An antibody against a DUF3019 domain-containing protein

A leucine sat beside a glutamate in a loop of the target, and both chains of the starting antibody reached it. That target was a DUF3019 domain-containing protein from Thalassotalea euphylliae. The structures and binding effects here were a prediction model's educated guesses, and none was measured.

The target sequence: MLSLPTSAATWQVQPKVCITRDANQTCRLELTILFPPSTSGEFCLYLHQVNQPAQQVKCWLRLPEQETLPISYQASSQLLLKNELAQVVQRAELEVKTLTTRRKRVRAPWSFF

The starting antibody Fv: VH: EVHLQQSGPELVKPGASVKMSCKTSGYTFTDGDIHWMKQSHGKSLEWIGGINPRYDYITYNQKFKVRATLTVGRSSSTAYMDLRSLTSEDSAVYYCVRYLAVRRIFIAVWGAGTTVTVSS VL: DIVLTQSPGSLTVSLGQRATISCRASESVSEGSRKLLHWYQQKPGQSPKLLIYRASNLAFGIPARFNGSGSGTDFALTINPVEADDVATYFCQQIKNDVRTFGGGTKLEIK

Folding the sequences together gives this model.
């Protein structure tokens, strides 16, 4: 049986990037979170979009090893895990990337116009 | 043990800015939130904002958002608040507060406060 | 913002008696199961000190004669028995949605 390193304290969150065709499209993801071993106690997950108050997504009386949950956001956001005093103990960035069509700039050849 | 040393009193004119400091000691600087509170004489407390020094995650009271800036200096274990465009209503004691969770023991540590006086 | 209304504004009690301080919120201060209301003590000339977090949990080093209760919009801090060291102003605070507001305070005095 393999032992995990005792110094691992950071959660793993995937996916963290949402790719959209339009800048206004809402990102809808199913997140998978792997929680490192932690002391018992209540923790709550929040989604904080730029210029909005943080929204409570889910709380646990004891953190599981793994959680899968749906999440929706429109702009680059932070996931925050907060303890019983609302202190942030884990953080992840959620990005939104819009597809862009790169085009070579071509100057018009009709200099006599 | 856990201690917060706040900068000394400030006497300033209307329209000026002040930058206050809150030097922490006795525990790992990045393992706790730092919040700033205002207390005018004879009145209740107002929350200005808070900063998580590990991630620079910042929240502001909307009343102060355009005039207040929270920062940290990790190498000096110091939190800062810059308050701009001061008026007489800004004369108050300003506290920094550190919230810690140590092995499920929740601790709040307050600085002694920085007195700001705005006079014409 | 959620407005917190404390009553009474001041309170005078005899040593050894019970003191009860009320805090009413303009809307629920719950996020899920969490009651996001704290109590602070501020003695004259001193910084505030956390007494109770999340409505009913004693903060570190706070004696059991302090008790917090309530739910929804109505909360209370009870001190029983009141001791001379309890002369202070008491504030409630809510932290719902990462916005923090305080009650107006209740000044406790001893007869």
């Amino acid at each position: 049986m393999l032992s995990l390193p005792t110094s691992a304290a950071t959660w793993q969150v995937q996916p963290k990037v949402c790719i959209t065709r339009d800048a206004n499209q809402t990102c809808r993801l199913e997140l998978t979170i792997l929680f490192p071993p932690s002391t018992s106690g209540e923790f709550c997950l929040y989604l904080h979009q730029v210029n909005q108050p943080a929204q409570q997504v889910k709380c646990w009386l004891r953190l599981p090893e793994q959680e899968t949950l749906p999440i929706s956001y429109q702009a680059s956001s932070q996931l925050l895990l907060k303890n019983e005093l609302a202190q942030v103990v884990q953080r992840a960035e959620l990005e939104v990337k819009t597809l862009t069509t790169r085009r070579k700039r071509v100057r018009a050849p009709w200099s006599f116009f | 043990e856990v201690h917060l040393q706040q900068s000394g009193p400030e006497l300033v004119k209307p329209g000026a800015s002040v930058k206050m400091s809150c030097k922490t000691s006795g525990y790992t600087f990045t393992d706790g939130d730092i919040h700033w509170m205002k207390q005018s004489h004879g009145k209740s407390l107002e929350w200005i904002g808070g900063i998580n020094p590990r991630y620079d995650y910042i929240t502001y009271n909307q009343k102060f958002k355009v005039r207040a800036t929270l920062t940290v200096g990790r190498s000096s274990s110091t939190a800062y608040m810059d308050l701009r465009s001061l008026t007489s209503e800004d004369s108050a004691v300003y506290y920094c507060v550190r919230y810690l969770a140590v092995r499920r023991i929740f601790i709040a540590v307050w600085g002694a406060g920085t007195t700001v006086t705005v006079s014409s | 913002d959620i407005v917190l209304t404390q009553s009474p504004g001041s309170l005078t009690v005899s040593l050894g008696q019970r003191a009860t301080i009320s805090c009413r919120a303009s809307e629920s201060v719950s996020e899920g199961s969490r009651k996001l209301l704290h109590w602070y003590q501020q003695k004259p000339g001193q910084s505030p000190k956390l007494l109770i977090y999340r409505a009913s949990n004693l903060a570190f080093g706070i004696p059991a004669r302090f008790n917090g209760s309530g739910s929804g919009t109505d909360f209370a801090l009870t001190i029983n028995p009141v001791e001379a060291d309890d002369v202070a102003t008491y504030f409630c605070q809510q932290i719902k949605n990462d916005v923090r507001t305080f009650g107006g305070g209740t000044k406790l005095e001893i007869k």

Numbering ran sequentially along each chain. The leucine was target Leu85, in the loop from Asn83 to Val88, with neighbouring strands and the loop around Glu42 extending the site.

The first step was heavy Phe106Tyr, in CDR-H3, where the phenylalanine lay against target Glu84 and Leu85. Predicted affinity was essentially unchanged, so the starting design remained the running best. Tyrosine kept those contacts and reached target Asn83, its hydroxyl apparently tolerated without adding much.

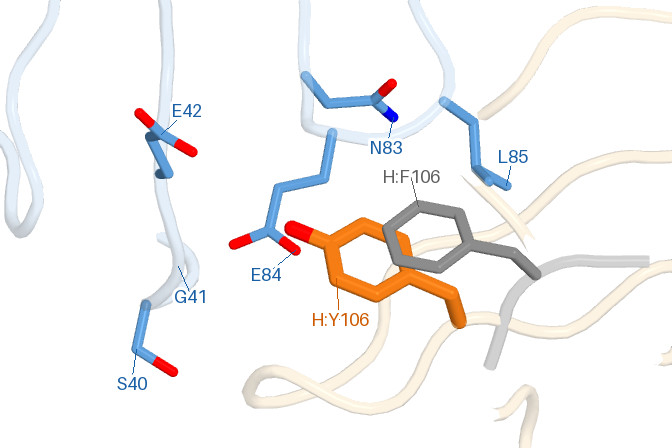
Heavy Phe106Tyr near target Asn83, Glu84 and Leu85, with the old side chain gray, the new one orange and the target blue. Only one of the repeated predictions is pictured each time, with dashes for its possible hydrogen bonds; the text goes by what most predictions agree on, which may be fewer bonds.

Next came heavy Asp33Glu in CDR-H1 and heavy Tyr55Phe in CDR-H2. The aspartate had touched target Gln87, and the tyrosine target Gln90 and Arg91. The pair ranked better and was kept. Glu33 added a hydrogen bond to the target's Val88 backbone, Phe55 spread along Val88 through Arg91, and heavy Arg54 bonded to the Val89 backbone. A longer acid and a less polar ring could each have improved the fit.

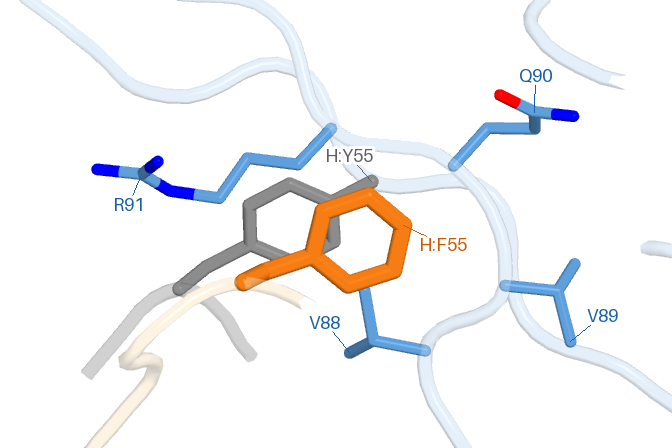
Heavy Tyr55Phe beside target Val88 through Arg91.

The third step combined heavy Ala101Arg with heavy Phe106Tyr in CDR-H3. The alanine had grazed target Asn83, while the phenylalanine rested on Leu85. Predicted affinity rose, and both mutations were carried forward. Arg101 hydrogen-bonded to target Ser40, including its backbone, and Tyr106 covered Asn83 through Leu85. The arginine's reach was a plausible explanation, though it was never tested alone.

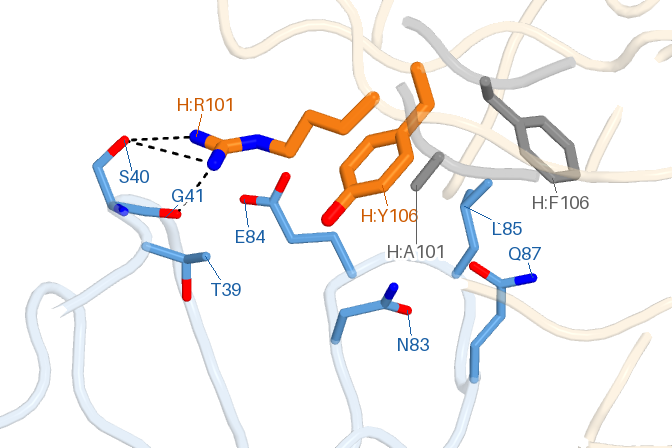
Heavy Ala101Arg and Phe106Tyr near target Ser40, Asn83, Glu84 and Leu85.

Heavy Phe55Tyr and Arg101Leu then changed the ring along target Val88 through Arg91 and the side chain bonded to Ser40. This variant was expected to be a far weaker binder and was set aside. The model could not place it reliably. Leucine's side chain could not have made the arginine's hydrogen bonds, but either mutation might have been responsible.

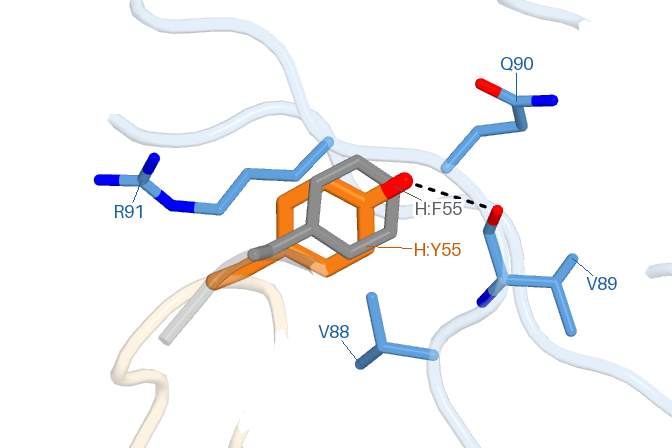
Heavy Phe55Tyr with target Val88, Val89, Gln90 and Arg91.

Step five paired heavy Phe55Tyr, at that same stretch of target, with light Asn97Trp in CDR-L3, where asparagine had brushed target Ala54. It ranked far worse, again without a dependable pose. The tryptophan might have been too bulky. The tyrosine shared with the previous step was also suspect, although the starting design had accommodated it.

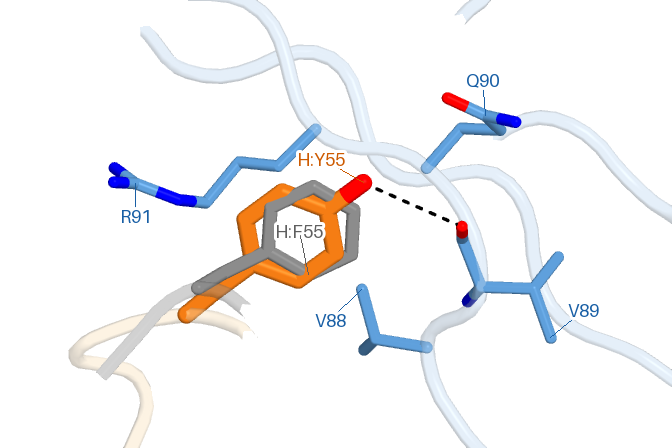
Heavy Phe55Tyr alongside target Val88 through Arg91.

Heavy Arg103Ser altered a CDR-H3 residue with no lasting hold on the target. Predicted affinity fell, and arginine stayed. Serine made no consistent contact either, while heavy Tyr99 moved from target Leu85 toward Gln87 and light Arg34 lost its bond to the Glu42 backbone. Any effect was probably indirect, through loop shape or charge.

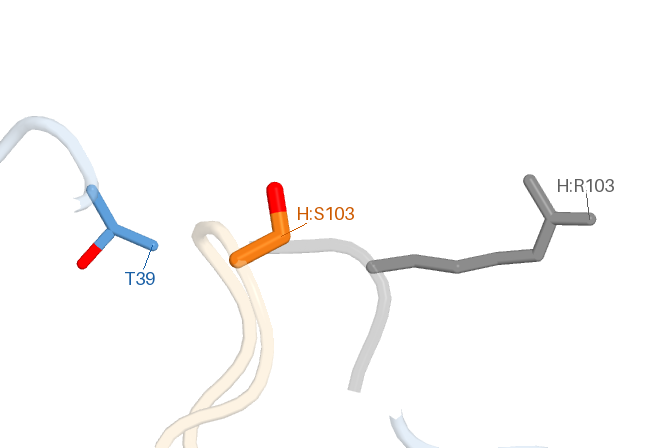
Heavy Arg103Ser near target Thr39, with the old binder laid onto the new pose.

In heavy Tyr99His, the original CDR-H3 residue leaned on target Leu85 and bonded through its own backbone to Gln87. The variant was inferior by the score and was dropped. Histidine preserved the backbone bond but left Leu85, and light Arg54 lost its salt bridge to target Glu84. The smaller, more polar ring seemed a poorer cover for leucine.

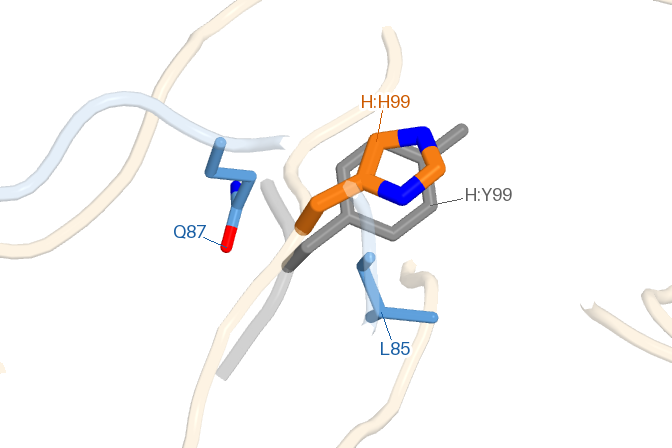
Heavy Tyr99His beside target Leu85 and Gln87.

Heavy Tyr106Glu put an acid in place of the ring spanning target Asn83 through Leu85. It ranked worse, so tyrosine remained. Glutamate hydrogen-bonded to Asn83 and still touched Leu85, but gave up Glu84. Repulsion between the acids and the missing aromatic surface probably outweighed the new bond.

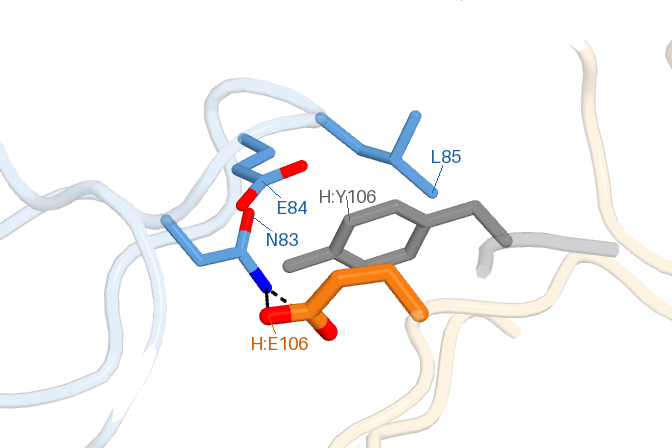
Heavy Tyr106Glu against target Asn83, Glu84 and Leu85.

Step nine made light Gly32Met and Arg34Ile in CDR-L1. The glycine had skimmed target Gln56; the arginine formed a salt bridge with Glu42, bonded to the Glu42 and Asn83 backbones, and touched Cys44. The result was expected to be a weaker binder and was discarded. Met32 only grazed target Lys58 and Cys59, and Ile34 lay against Cys44 and Cys59. Light Glu31 also lost contacts. Hydrophobic packing apparently could not replace the polar network.

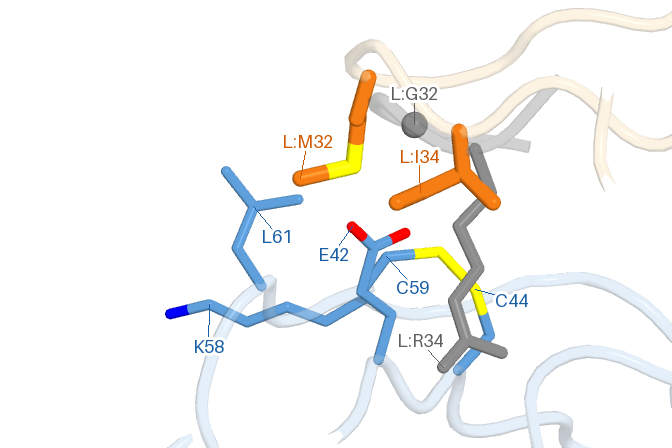
Light Gly32Met and Arg34Ile near target Glu42, Cys44, Lys58 and Cys59, with the old binder laid onto the new pose.

Heavy Asn52Arg lengthened a CDR-H2 residue that hydrogen-bonded to the target's Val88 backbone. Predicted affinity fell sharply, and asparagine was retained. No trustworthy pose emerged. A site suited to a short amide probably lacked room for a long, charged side chain.

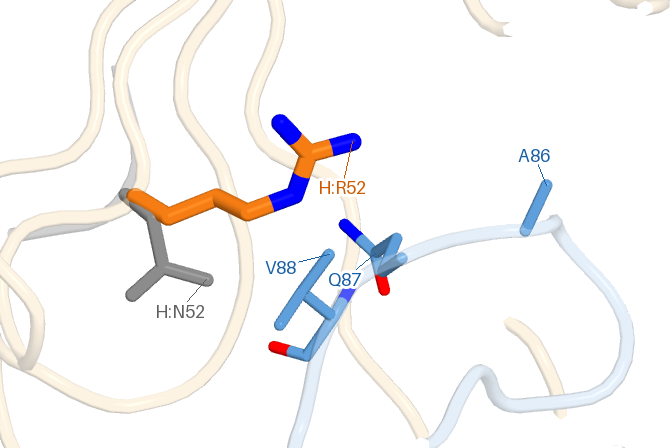
Heavy Asn52Arg near target Ala86, Gln87 and Val88, with the variant laid onto the earlier design's pose.

Heavy Tyr57Phe in CDR-H2 then came with light Glu31Ala in CDR-L1. The tyrosine had contacted target Leu80 and Val88. The glutamate lay against target Tyr46, hydrogen-bonded to it, and used its backbone to bond to Gln56. The pair was far inferior by the score and went no further. Phe57 kept its contacts and added target Gln78, whereas Ala31 merely brushed Gln56. That suggested the missing glutamate as the likelier cause, without isolating it.

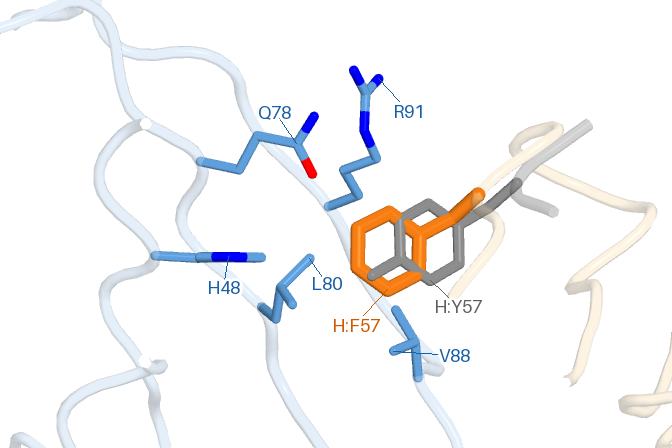
Heavy Tyr57Phe among target Gln78, Leu80 and Val88.

Light Ile95Leu rearranged a CDR-L3 side chain in faint contact with target Leu85 and Ala86. This design ranked better and became the running best. Leucine touched the same residues just as lightly, so the contacts did not explain the gain.

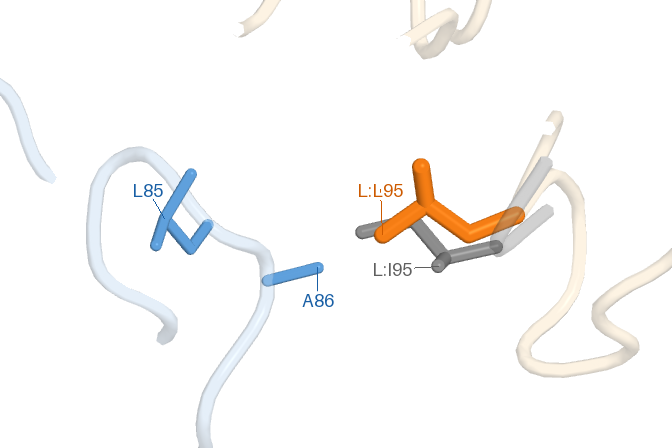
Light Ile95Leu next to target Leu85 and Ala86.

Step thirteen joined heavy Arg54Phe to heavy Tyr99Gln. The CDR-H2 arginine had bonded to target Thr10 and the Ala8 and Val89 backbones, while the tyrosine engaged Leu85 and Gln87. Predicted affinity fell, and neither was kept. The pose shifted: Phe54 rested on target Ser7 and Thr10, and Gln99 touched Gln87 and bonded to the Val88 backbone, which heavy Glu33 and Asn52 released. Losing the arginine's bonds and the cover over Leu85 could both have contributed.

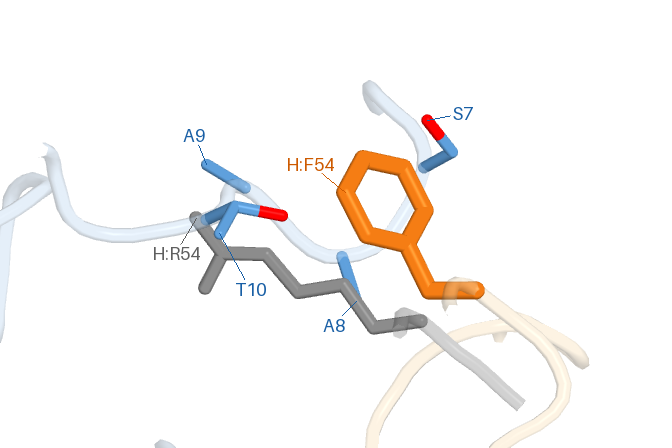
Heavy Arg54Phe near target Ser7 through Thr10, with the old binder laid onto the new pose.

Light Glu31Ile and Gly32Gln changed the glutamate holding target Tyr46 and Gln56, and the glycine just within reach of Gln56. They ranked far worse and were left behind. Ile31 touched Gln56 but lost Tyr46, and Gln32 made only glancing contact with target Gln56 and Cys59. The lost hydrogen bonds probably mattered, as might the glycine's flexibility.

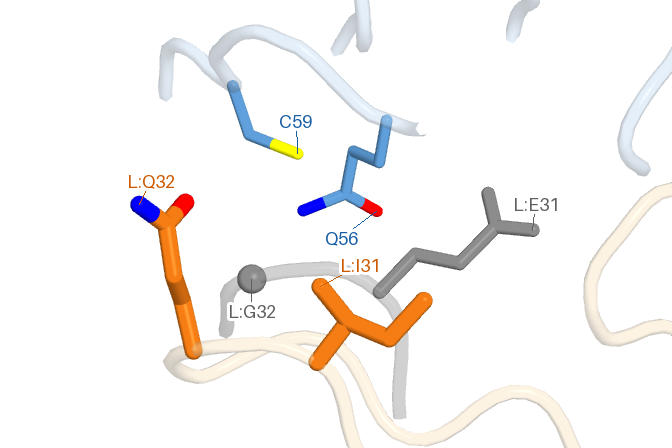
Light Glu31Ile and Gly32Gln near target Gln56 and Cys59, with the old binder laid onto the new pose.

Light Asn97Gly removed a side chain that only skirted target Pro53 and Ala54. The variant was expected to be a much weaker binder, so asparagine stayed. Glycine had no stable contact, and the bonds from heavy Arg101 to target Ser40 and from light Glu31 to target Gln56 disappeared. The asparagine's own contacts hardly explained this; perhaps it supported the shape of CDR-L3.

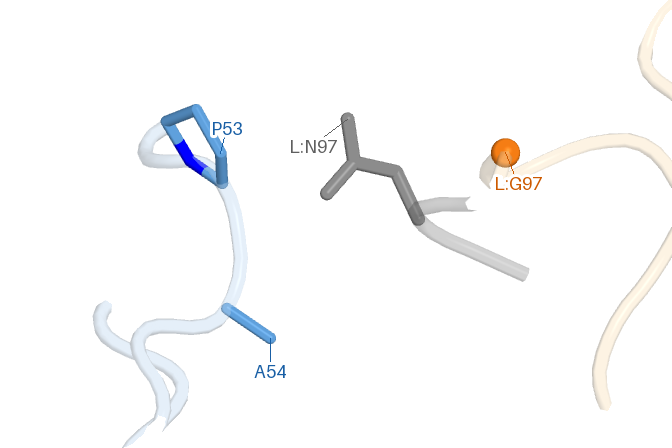
Light Asn97Gly near target Pro53 and Ala54.

Light Asn57Lys changed a CDR-L2 residue that made no regular contact with the target. It was superior by the score and was carried forward. Lysine formed salt bridges with target Glu42 and Glu84, joining light Arg54 there. Its length and positive charge apparently suited this acidic patch, even though light Arg54 lost a bond to the Glu84 backbone.

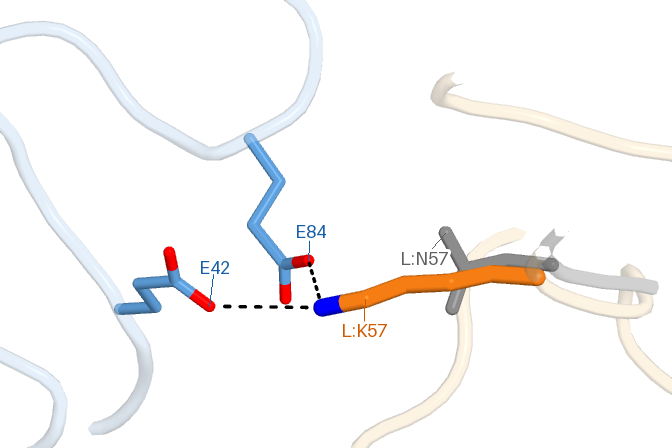
Light Asn57Lys with target Glu42 and Glu84.

Light Glu31Lys and Leu95Ile reversed the charge facing target Tyr46 and Gln56 and restored the original residue where leucine had grazed Leu85 and Ala86. Predicted affinity dropped steeply, and the running best stood. Lys31 touched Gln56 without the glutamate's hydrogen bonds, while Ile95 settled against Leu85 and Ala86. Both probably cost something, since isoleucine had already ranked below leucine.

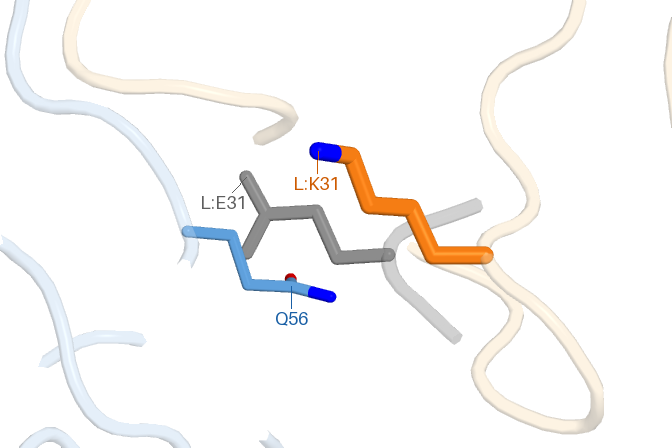
Light Glu31Lys near target Gln56, with the old binder laid onto the new pose.

The overall best design came from step sixteen and carried heavy Asp33Glu, Tyr55Phe, Ala101Arg and Phe106Tyr, with light Asn57Lys and Ile95Leu. It ranked far better than the start, with a confidently predicted interface.

Its sequence: VH: EVHLQQSGPELVKPGASVKMSCKTSGYTFTDGEIHWMKQSHGKSLEWIGGINPRFDYITYNQKFKVRATLTVGRSSSTAYMDLRSLTSEDSAVYYCVRYLRVRRIYIAVWGAGTTVTVSS VL: DIVLTQSPGSLTVSLGQRATISCRASESVSEGSRKLLHWYQQKPGQSPKLLIYRASKLAFGIPARFNGSGSGTDFALTINPVEADDVATYFCQQLKNDVRTFGGGTKLEIK

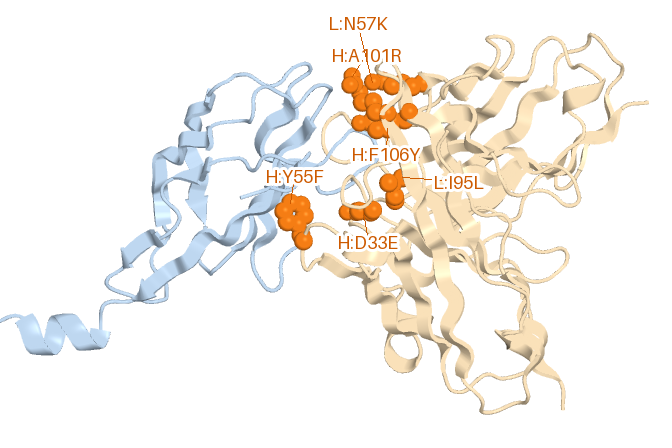
The final complex, with the target pale blue, the binder pale orange and the side chains that differ from the start as orange spheres.

So what did this target want? The predictions favored aromatic rings at heavy 99 and 106 around target Leu85, with leucine nearby at light 95. They favored a short amide at heavy 52 for the target's Val88 backbone and, as a pair, heavy Glu33 and Phe55 along Gln87 through Arg91. Around target Glu42 and Glu84 they favored positive side chains at light 34, 54 and 57. The best design also used heavy Arg54 and Arg101 to reach target Thr10 and Ser40, and light Asp98 to pair with target Lys82.

The predictions argued for keeping light Glu31 against target Tyr46, since every variant replacing it ranked far worse, though each carried another mutation. They argued against an acid at heavy 106, a long side chain at heavy 52, and trading polar anchors for hydrophobic ones. They also favored retaining heavy Arg103 and light Asn97, which hardly met the target yet proved costly to trim.